Biochemist: How does a small helical protein grip a sheet crowded with carboxylates, which water already solvates well, and with only a few hydrophobic side chains among them? That is the problem posed by this DUF2283 domain-containing protein from Methanobrevibacter.

The target sequence is: MNQVKKFDLEYSYDSEVDSIHIRITDKYEYKESLELEDGIILDFSTEGIPVSLEILDISDLFSVDKECFENIENINISIDITNFRISLNLLIEVLIKNEIVNRPFSTIAKNDINIPEMNVICSC

The starting minibinder, of 68 residues, is: SEGAKKAYRIFARNRGRLAELSDEEVDKLLELVPFEDLVKLVSRFTEEFSDSAKALGARLAEKAEERR

Predicted complex (target, then binder):
């Protein structure tokens, strides 16, 4: 049986600093953070669940205007954790000029912090 | 502002250890943006990192007063 955990998300975009903070809506106890790559910070709970994601300079990352993040239609996140790697797959759908535009992002980091194996799917 | 973005990046990267920032890092933050703006940025971390963010806020206030 695959351990696939599903969570609902909420988010907050700060246009002054161009950062989006995405977190699960469930209660959790923070334990530690891991920067998967420059400006991509993933927080983990004491249970090893990836509970929050901070993306710095997100308008530059996705090559869109900042105002697009005030009109996010959907966020989908898939996180796969093995003993060796943490893989993040993110899809943000924004409304640009009356069209929904998909912005995918993926990254992989080493699992140097001994997070237990799991698969997480999050959406809002 | 570029100062606010740089300060926020420092906060975000150290979100689990804000109370443990060095004096040099705190001094750098006060040089990047006014104290009032730093408090606003730190407040973004108080919901989840309350004790650590409050401790940093107090250090920022103390150092801002000393610099006047």
């Amino acid at each position: 049986m695959n351990q696939v955990k599903k969570f609902d998300l909420e988010y907050s975009y700060d246009s002054e600093v161009d950062s989006i903070h995405i977190r699960i809506t469930d209660k959790y106890e923070y334990k530690e953070s891991l920067e998967l790559e420059d400006g991509i910070i993933l927080d983990f709970s004491t249970e090893g669940i990836p509970v929050s994601l901070e993306i710095l300079d997100i308008s530059d990352l996705f090559s869109v205007d900042k105002e697009c993040f005030e009109n996010i239609e959907n966020i989908n996140i898939s996180i796969d954790i093995t003993n060796f790697r943490i893989s993040l797959n993110l899809l943000i759908e924004v409304l640009i000029k009356n069209e929904i535009v998909n912005r995918p992002f993926s990254t992989i980091a080493k699992n140097d912090i001994n997070i237990p194996e799991m698969n997480v799917i999050c959406s809002c | 502002s570029e100062g606010a973005k740089k300060a926020y990046r420092i906060f975000a990267r150290n979100r689990g250890r804000l109370a443990e920032l060095s004096d040099e890092e705190v001094d750098k933050l006060l040089e990047l943006v006014p104290f009032e703006d730093l408090v606003k940025l730190v407040s973004r971390f108080t919901e989840e990192f309350s004790d650590s963010a409050k401790a940093l806020g107090a250090r920022l206030a103390e150092k801002a007063e000393e610099r006047r």

Structural biologist: The binder meets that surface mainly through its first and third helices. Every structure and effect we discuss comes from comparing computed models, and none is measured.

Biochemist: What's the binding verdict on R9K+F49E+K54R?

Structural biologist: Unfavorable: weaker predicted binding than the starting design, our incumbent. In helix 1, the binder's Arg9 forms salt bridges with target Asp38 and Asp57, whereas lysine holds only Asp57. The binder's loop residue Phe49 rests on target Tyr30, a contact glutamate gives up. Binder position 54 has no lasting contact either way. Either loss could explain the result.

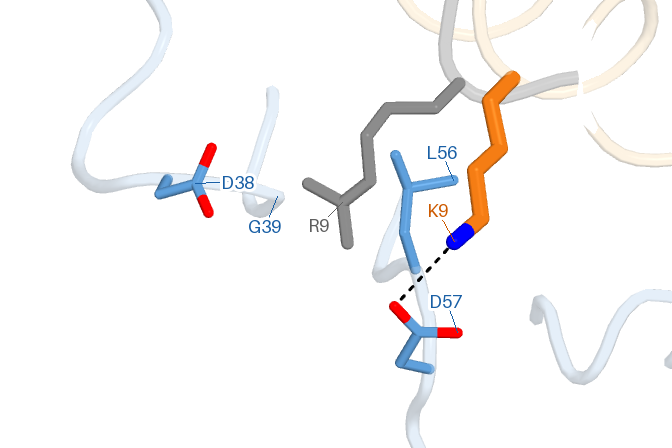
R9K near target Asp38, Leu56 and Asp57, with the old side chain gray, the new one orange and target residues blue. These views use one predicted model apiece and draw its polar contacts as dashes; a bond that most other predictions lack is treated as absent in the text.

Biochemist: How does binding shift, if at all, with R15L?

Structural biologist: It shifts sharply downward in the prediction. From a loop, binder Arg15 pairs with target Asp43 and Glu54 and lies against Ser33. With leucine, the binder cannot be placed reliably. I infer that this acidic patch needs a positive partner, which a hydrocarbon side chain cannot supply.

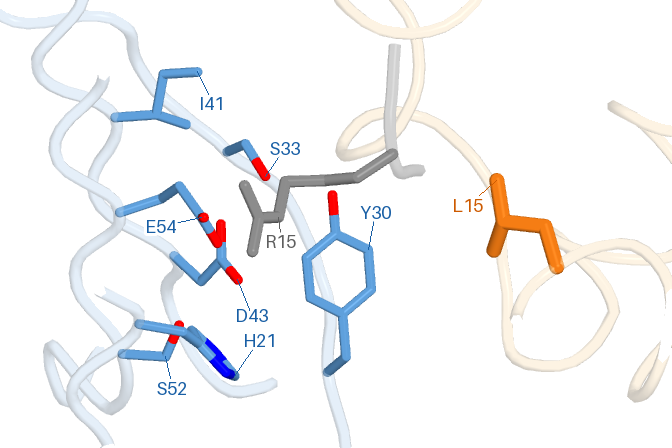
R15L laid onto the earlier design's pose, near target Ser33, Asp43 and Glu54.

Biochemist: Is Y8E+E47P+E48D favorable or unfavorable?

Structural biologist: Unfavorable, as modelled. Tyr8, in binder helix 1, covers target Val17, Ser19 and Leu56 and hydrogen-bonds to Glu54. Glutamate retains the Leu56 contact but puts like charge beside Glu54. In helix 3, Pro47 loses the salt bridge to target Arg23, though Asp48 picks one up. Charge repulsion and proline's strain on a helix may both contribute.

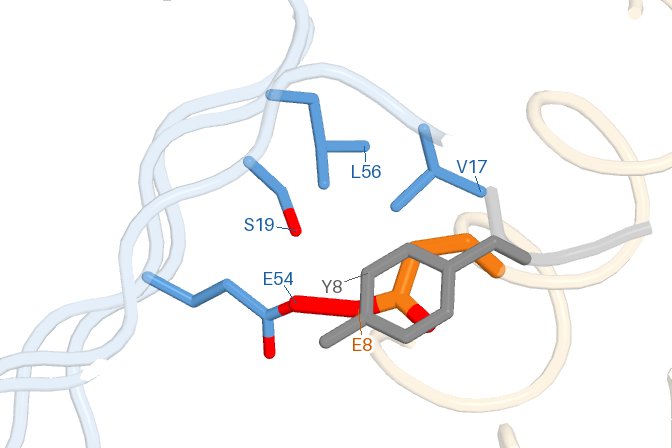
Y8E among target Val17, Ser19, Glu54 and Leu56.

Biochemist: What's the verdict on R9K+F49D?

Structural biologist: Weaker binding is predicted. Here binder Lys9 touches target Leu56 without either salt bridge, and Asp49 abandons target Tyr30. The same two positions have changed together again, so their costs remain entangled.

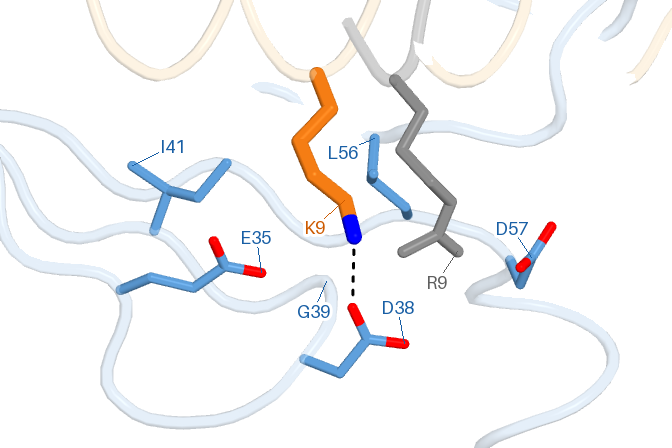
R9K with target Glu35, Asp38, Ile41, Leu56 and Asp57.

Biochemist: Which way does binding move with S1N+R15N+L41F?

Structural biologist: Far downward, by prediction, with no trustworthy arrangement of the complex. Binder Ser1 and Leu41 only graze the target in the incumbent, so suspicion falls on losing Arg15: asparagine is polar, but short and uncharged. The other mutations may add to the damage.

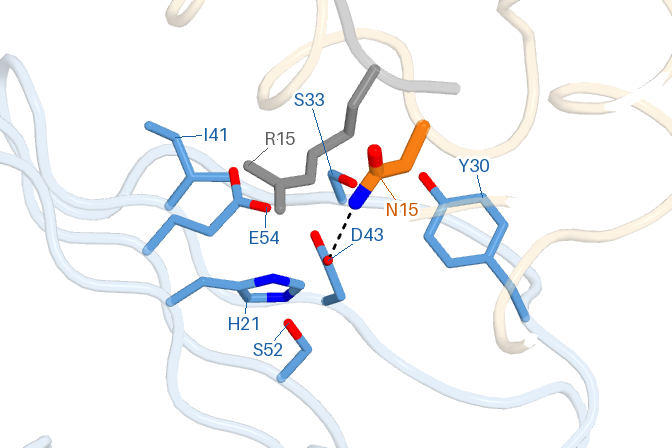
R15N near target His21, Ser33, Asp43 and Glu54.

Biochemist: Would you call Y8V favorable or unfavorable?

Structural biologist: Unfavorable for computed binding. Binder Val8 still meets target Val17, but loses Ser19, Leu56 and the hydrogen bond to Glu54. Hydrophobicity alone seems insufficient here, since tyrosine offers both a ring to span the patch and a hydroxyl for the carboxylate.

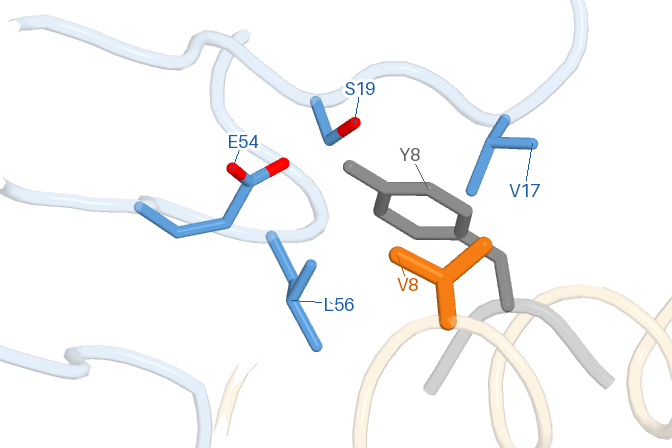
Y8V beside target Val17, Ser19, Glu54 and Leu56.

Biochemist: What's the verdict on R9K+R44N?

Structural biologist: Indifferent: no real change in predicted binding, so the incumbent stays. Binder Lys9 keeps target Leu56 and Asp57 but loses Asp38, while Asn44 in helix 3 gives up arginine's salt bridge to target Asp14. Both bridges appear dispensable in this design. That points toward the Phe49 replacements in the earlier Lys9 designs, although nothing isolates them.

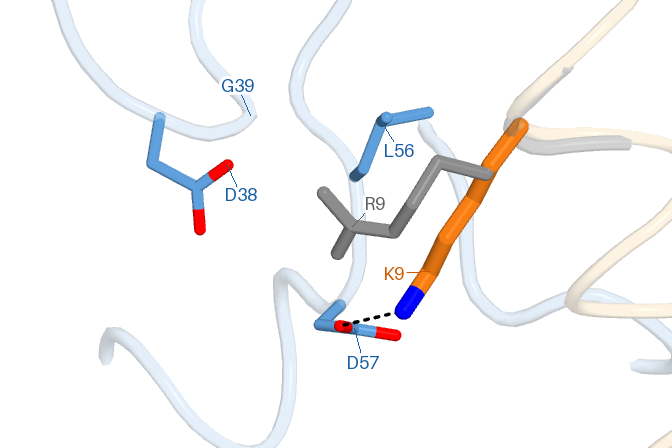
R9K beside target Asp38, Gly39, Leu56 and Asp57.

Biochemist: How does binding shift with Y8W+R15Q+R44K?

Structural biologist: Downward, in the model. The binder's placement is too uncertain to read new contacts. Tryptophan lacks the hydroxyl that binder Tyr8 offers target Glu54, glutamine lacks the charge of Arg15, and Lys44 at least stays positive. Losing Arg15 is a plausible cause, but this design cannot judge tryptophan separately.

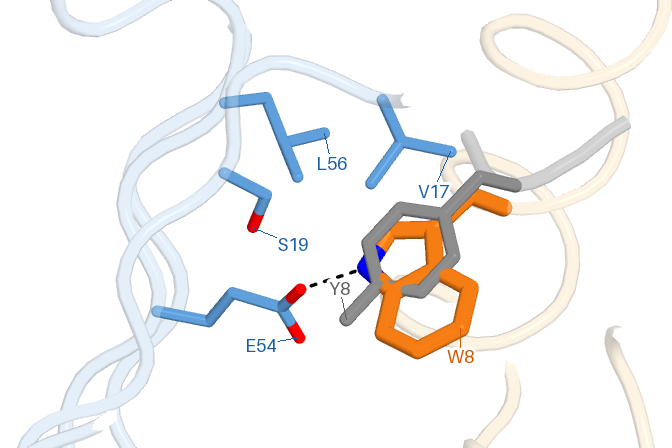
Y8W with target Val17, Ser19, Glu54 and Leu56.

Biochemist: Is G3A+K40R favorable or unfavorable?

Structural biologist: Favorable, as predicted, and it becomes the incumbent. Neither binder position holds a steady target contact before or after. Elsewhere, binder Arg15 gains target Ile41, while Glu47 and Glu48 let go of target Arg23 and Tyr28, respectively. These contacts don't explain the gain. Alanine may stabilize helix 1 better than glycine, but that is conjecture.

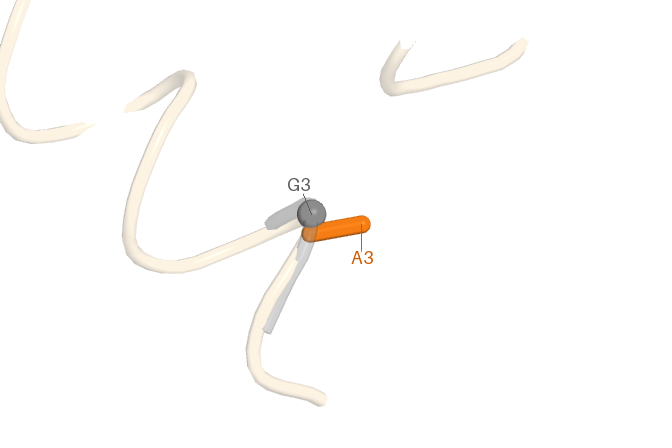
G3A, with no target residue close enough to be drawn.

Biochemist: What's the binding verdict on A4I?

Structural biologist: Favorable: stronger predicted binding, and the mutation joins the incumbent. In helix 1, binder Ala4 only brushes target Val17, whereas the larger isoleucine settles against Glu16. Binder Arg40 now forms a salt bridge with that same glutamate, and Glu48 regains target Tyr28. The benefit may come from engaging the target's Glu16 loop, directly or through Arg40.

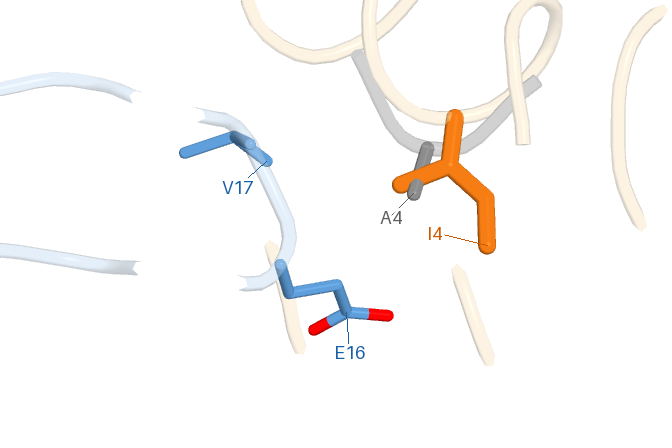
A4I beside target Glu16 and Val17.

Biochemist: Does binding shift with Y8Q+E48Y?

Structural biologist: It is predicted to shift downward. Binder Gln8 preserves the hydrogen bond to target Glu54 and the contact with Val17, but no longer lies against Glu54 or Leu56. Binder Tyr48 trades the hydrogen bond with target Tyr28 for packing against His21 and Arg23. A hydrogen bond without the ring may be insufficient at position 8, though either mutation could be responsible.

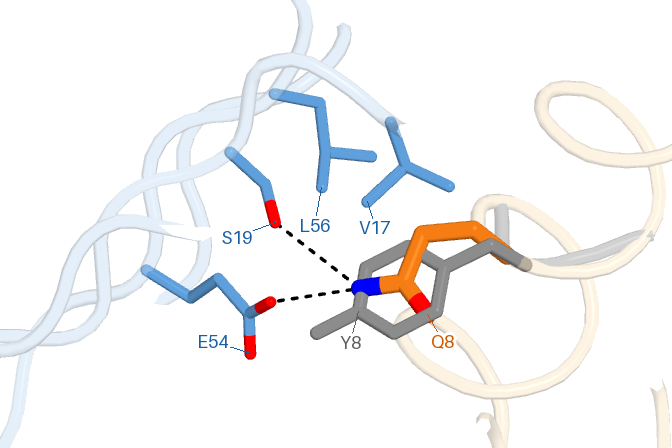
Y8Q among target Val17, Ser19, Glu54 and Leu56.

Biochemist: Is Y8R+R40G+E48Q favorable or unfavorable?

Structural biologist: Strongly unfavorable in the prediction, which yields no dependable pose. The binder gives up the Tyr8 ring, the Arg40 bridge to target Glu16 and the charge of Glu48, while glycine may loosen helix 3. I can't apportion the loss, but a more positive binder does not automatically suit this acidic target.

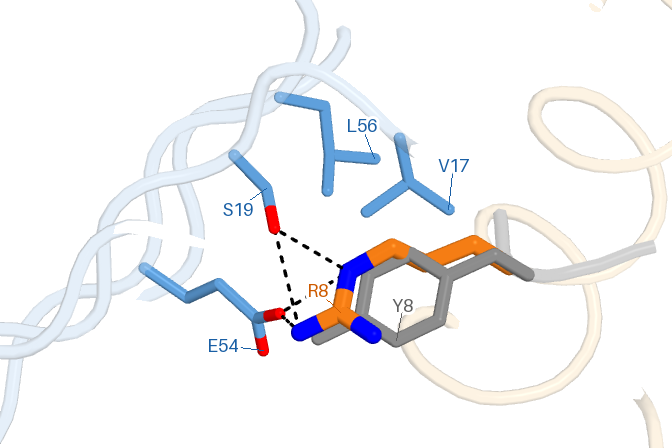
Y8R near target Val17, Ser19, Glu54 and Leu56.

Biochemist: And the verdict on A12H+E48I?

Structural biologist: Much weaker predicted binding, again without a reliable placement. Binder Ala12, in helix 1, sits just within reach of target Ile41, Glu54 and Leu56, where histidine may not fit. Isoleucine cannot reproduce the side-chain hydrogen bond from binder Glu48 to target Tyr28. Both explanations remain inferences.

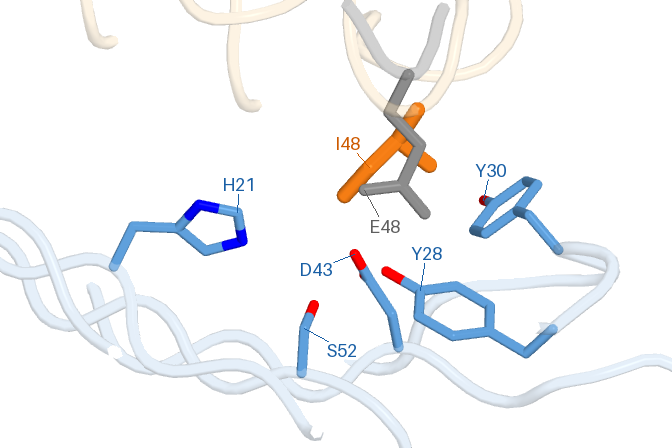
E48I near target His21, Tyr28, Tyr30 and Asp43.

Biochemist: How does binding shift with I4A+D37K+S50P?

Structural biologist: Upward, as computed, making this the incumbent. Returning binder position 4 to alanine surrenders its packing on target Glu16, but Lys37 in helix 3 now lies against that glutamate and pairs with its charge, where aspartate had no steady contact. Binder Arg40 adds a bridge to target Asp14, and Arg44 hydrogen-bonds to the backbone of target Ser12. Pro50, in binder helix 4, makes no lasting contact. The charge reversal is an attractive explanation, but the three mutations arrive together.

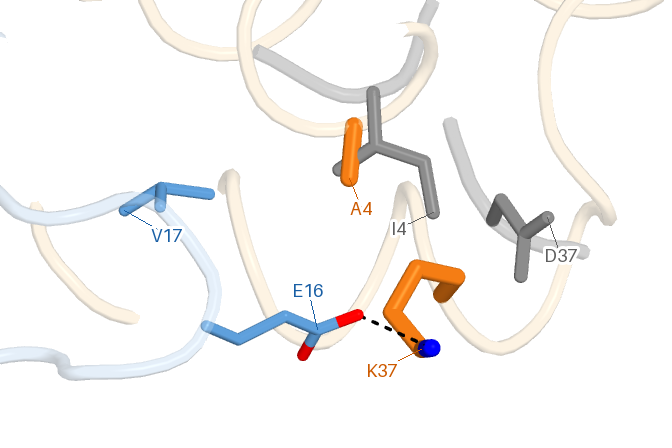
I4A+D37K beside target Glu16 and Val17.

Biochemist: Would you call E20K+L29Q+E48R favorable or unfavorable?

Structural biologist: Very unfavorable for modelled binding. In the incumbent, binder Glu48 hydrogen-bonds to target His21 and Tyr28. Arginine loses both bonds and pairs with target Glu54 instead, and the new links to target Asp14 and the Ser12 backbone disappear. Binder positions 20 and 29 stay out of steady contact, though replacing Leu29 in helix 2 could disturb the fold.

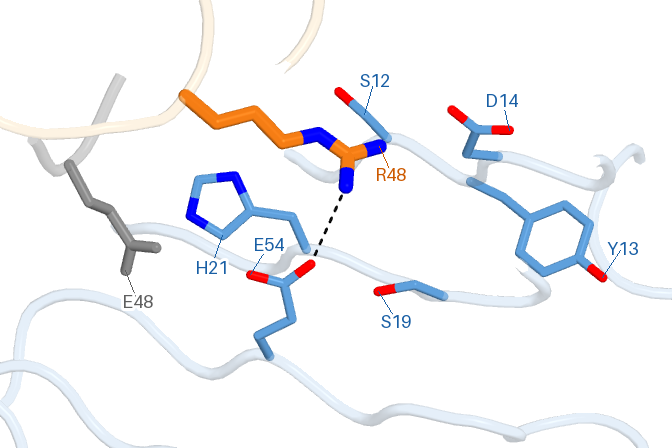
E48R, with the old binder laid onto the new pose, near target Ser12, Asp14, His21 and Glu54.

Biochemist: What's the verdict on E48K?

Structural biologist: Unfavorable: binding is expected to weaken. Binder Lys48 rests against target Arg23 and Tyr28, but loses glutamate's hydrogen bonds and brings positive charge beside Arg23. This isolated mutation suggests that this corner prefers a hydrogen-bond acceptor to a cation.

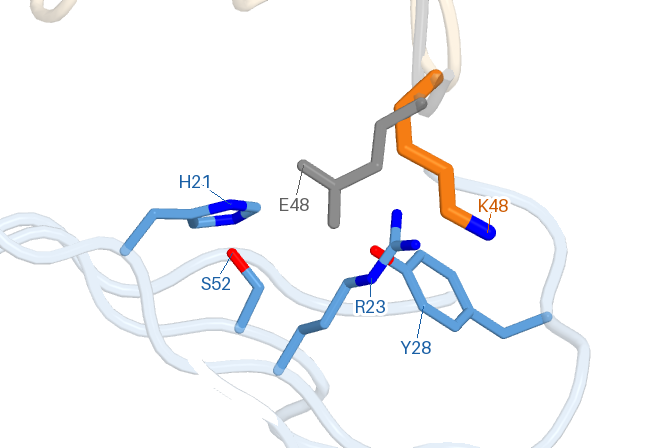
E48K among target His21, Arg23, Tyr28 and Ser52.

Biochemist: Which design comes out best overall?

Structural biologist: The incumbent, which carries G3A+D37K+K40R+S50P, with position 4 back at alanine. Its predicted binding is far better than the starting design's, and its interface is modelled with confidence.

Its sequence is: SEAAKKAYRIFARNRGRLAELSDEEVDKLLELVPFEKLVRLVSRFTEEFPDSAKALGARLAEKAEERR

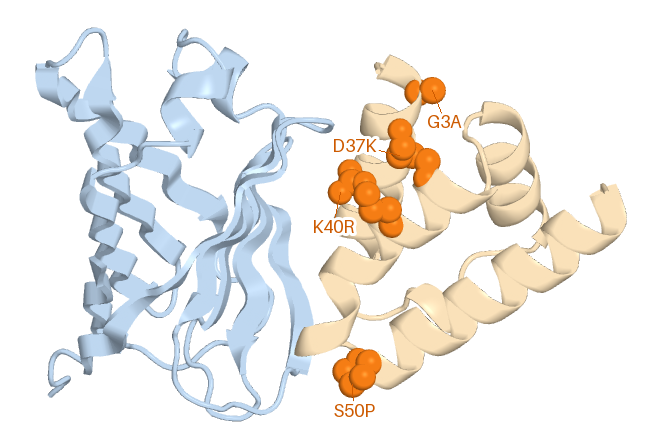
The final complex, with the target pale blue, the binder pale orange and side chains that differ from the start as orange spheres.

Biochemist: So what does this target want from a binder?

Structural biologist: The predictions favor positive side chains placed at particular carboxylates, supported by aromatic packing. Single mutations make the clearest case for three binder residues: Arg15 against target Asp43 and Glu54; Tyr8 across target Val17 and Leu56, with its hydroxyl at Glu54; and Glu48, hydrogen-bonded to target His21 and Tyr28.

Around them, binder Lys5, Arg9 and Arg13 meet the target's Glu35, Asp38 and Asp57 cluster, while binder Lys37, Arg40 and Arg44 surround target Asp14 and Glu16. Some of those bridges look individually expendable. With less certainty, the models favor an aromatic binder residue 49 against target Tyr30 and a small residue at binder position 12.

They disfavor neutral replacements for binder Arg15, removing the ring at position 8, and probably acids at position 49. They also disfavor positive charge at binder position 48, where the local neighbor is the target's Arg23, however acidic the rest of the site is.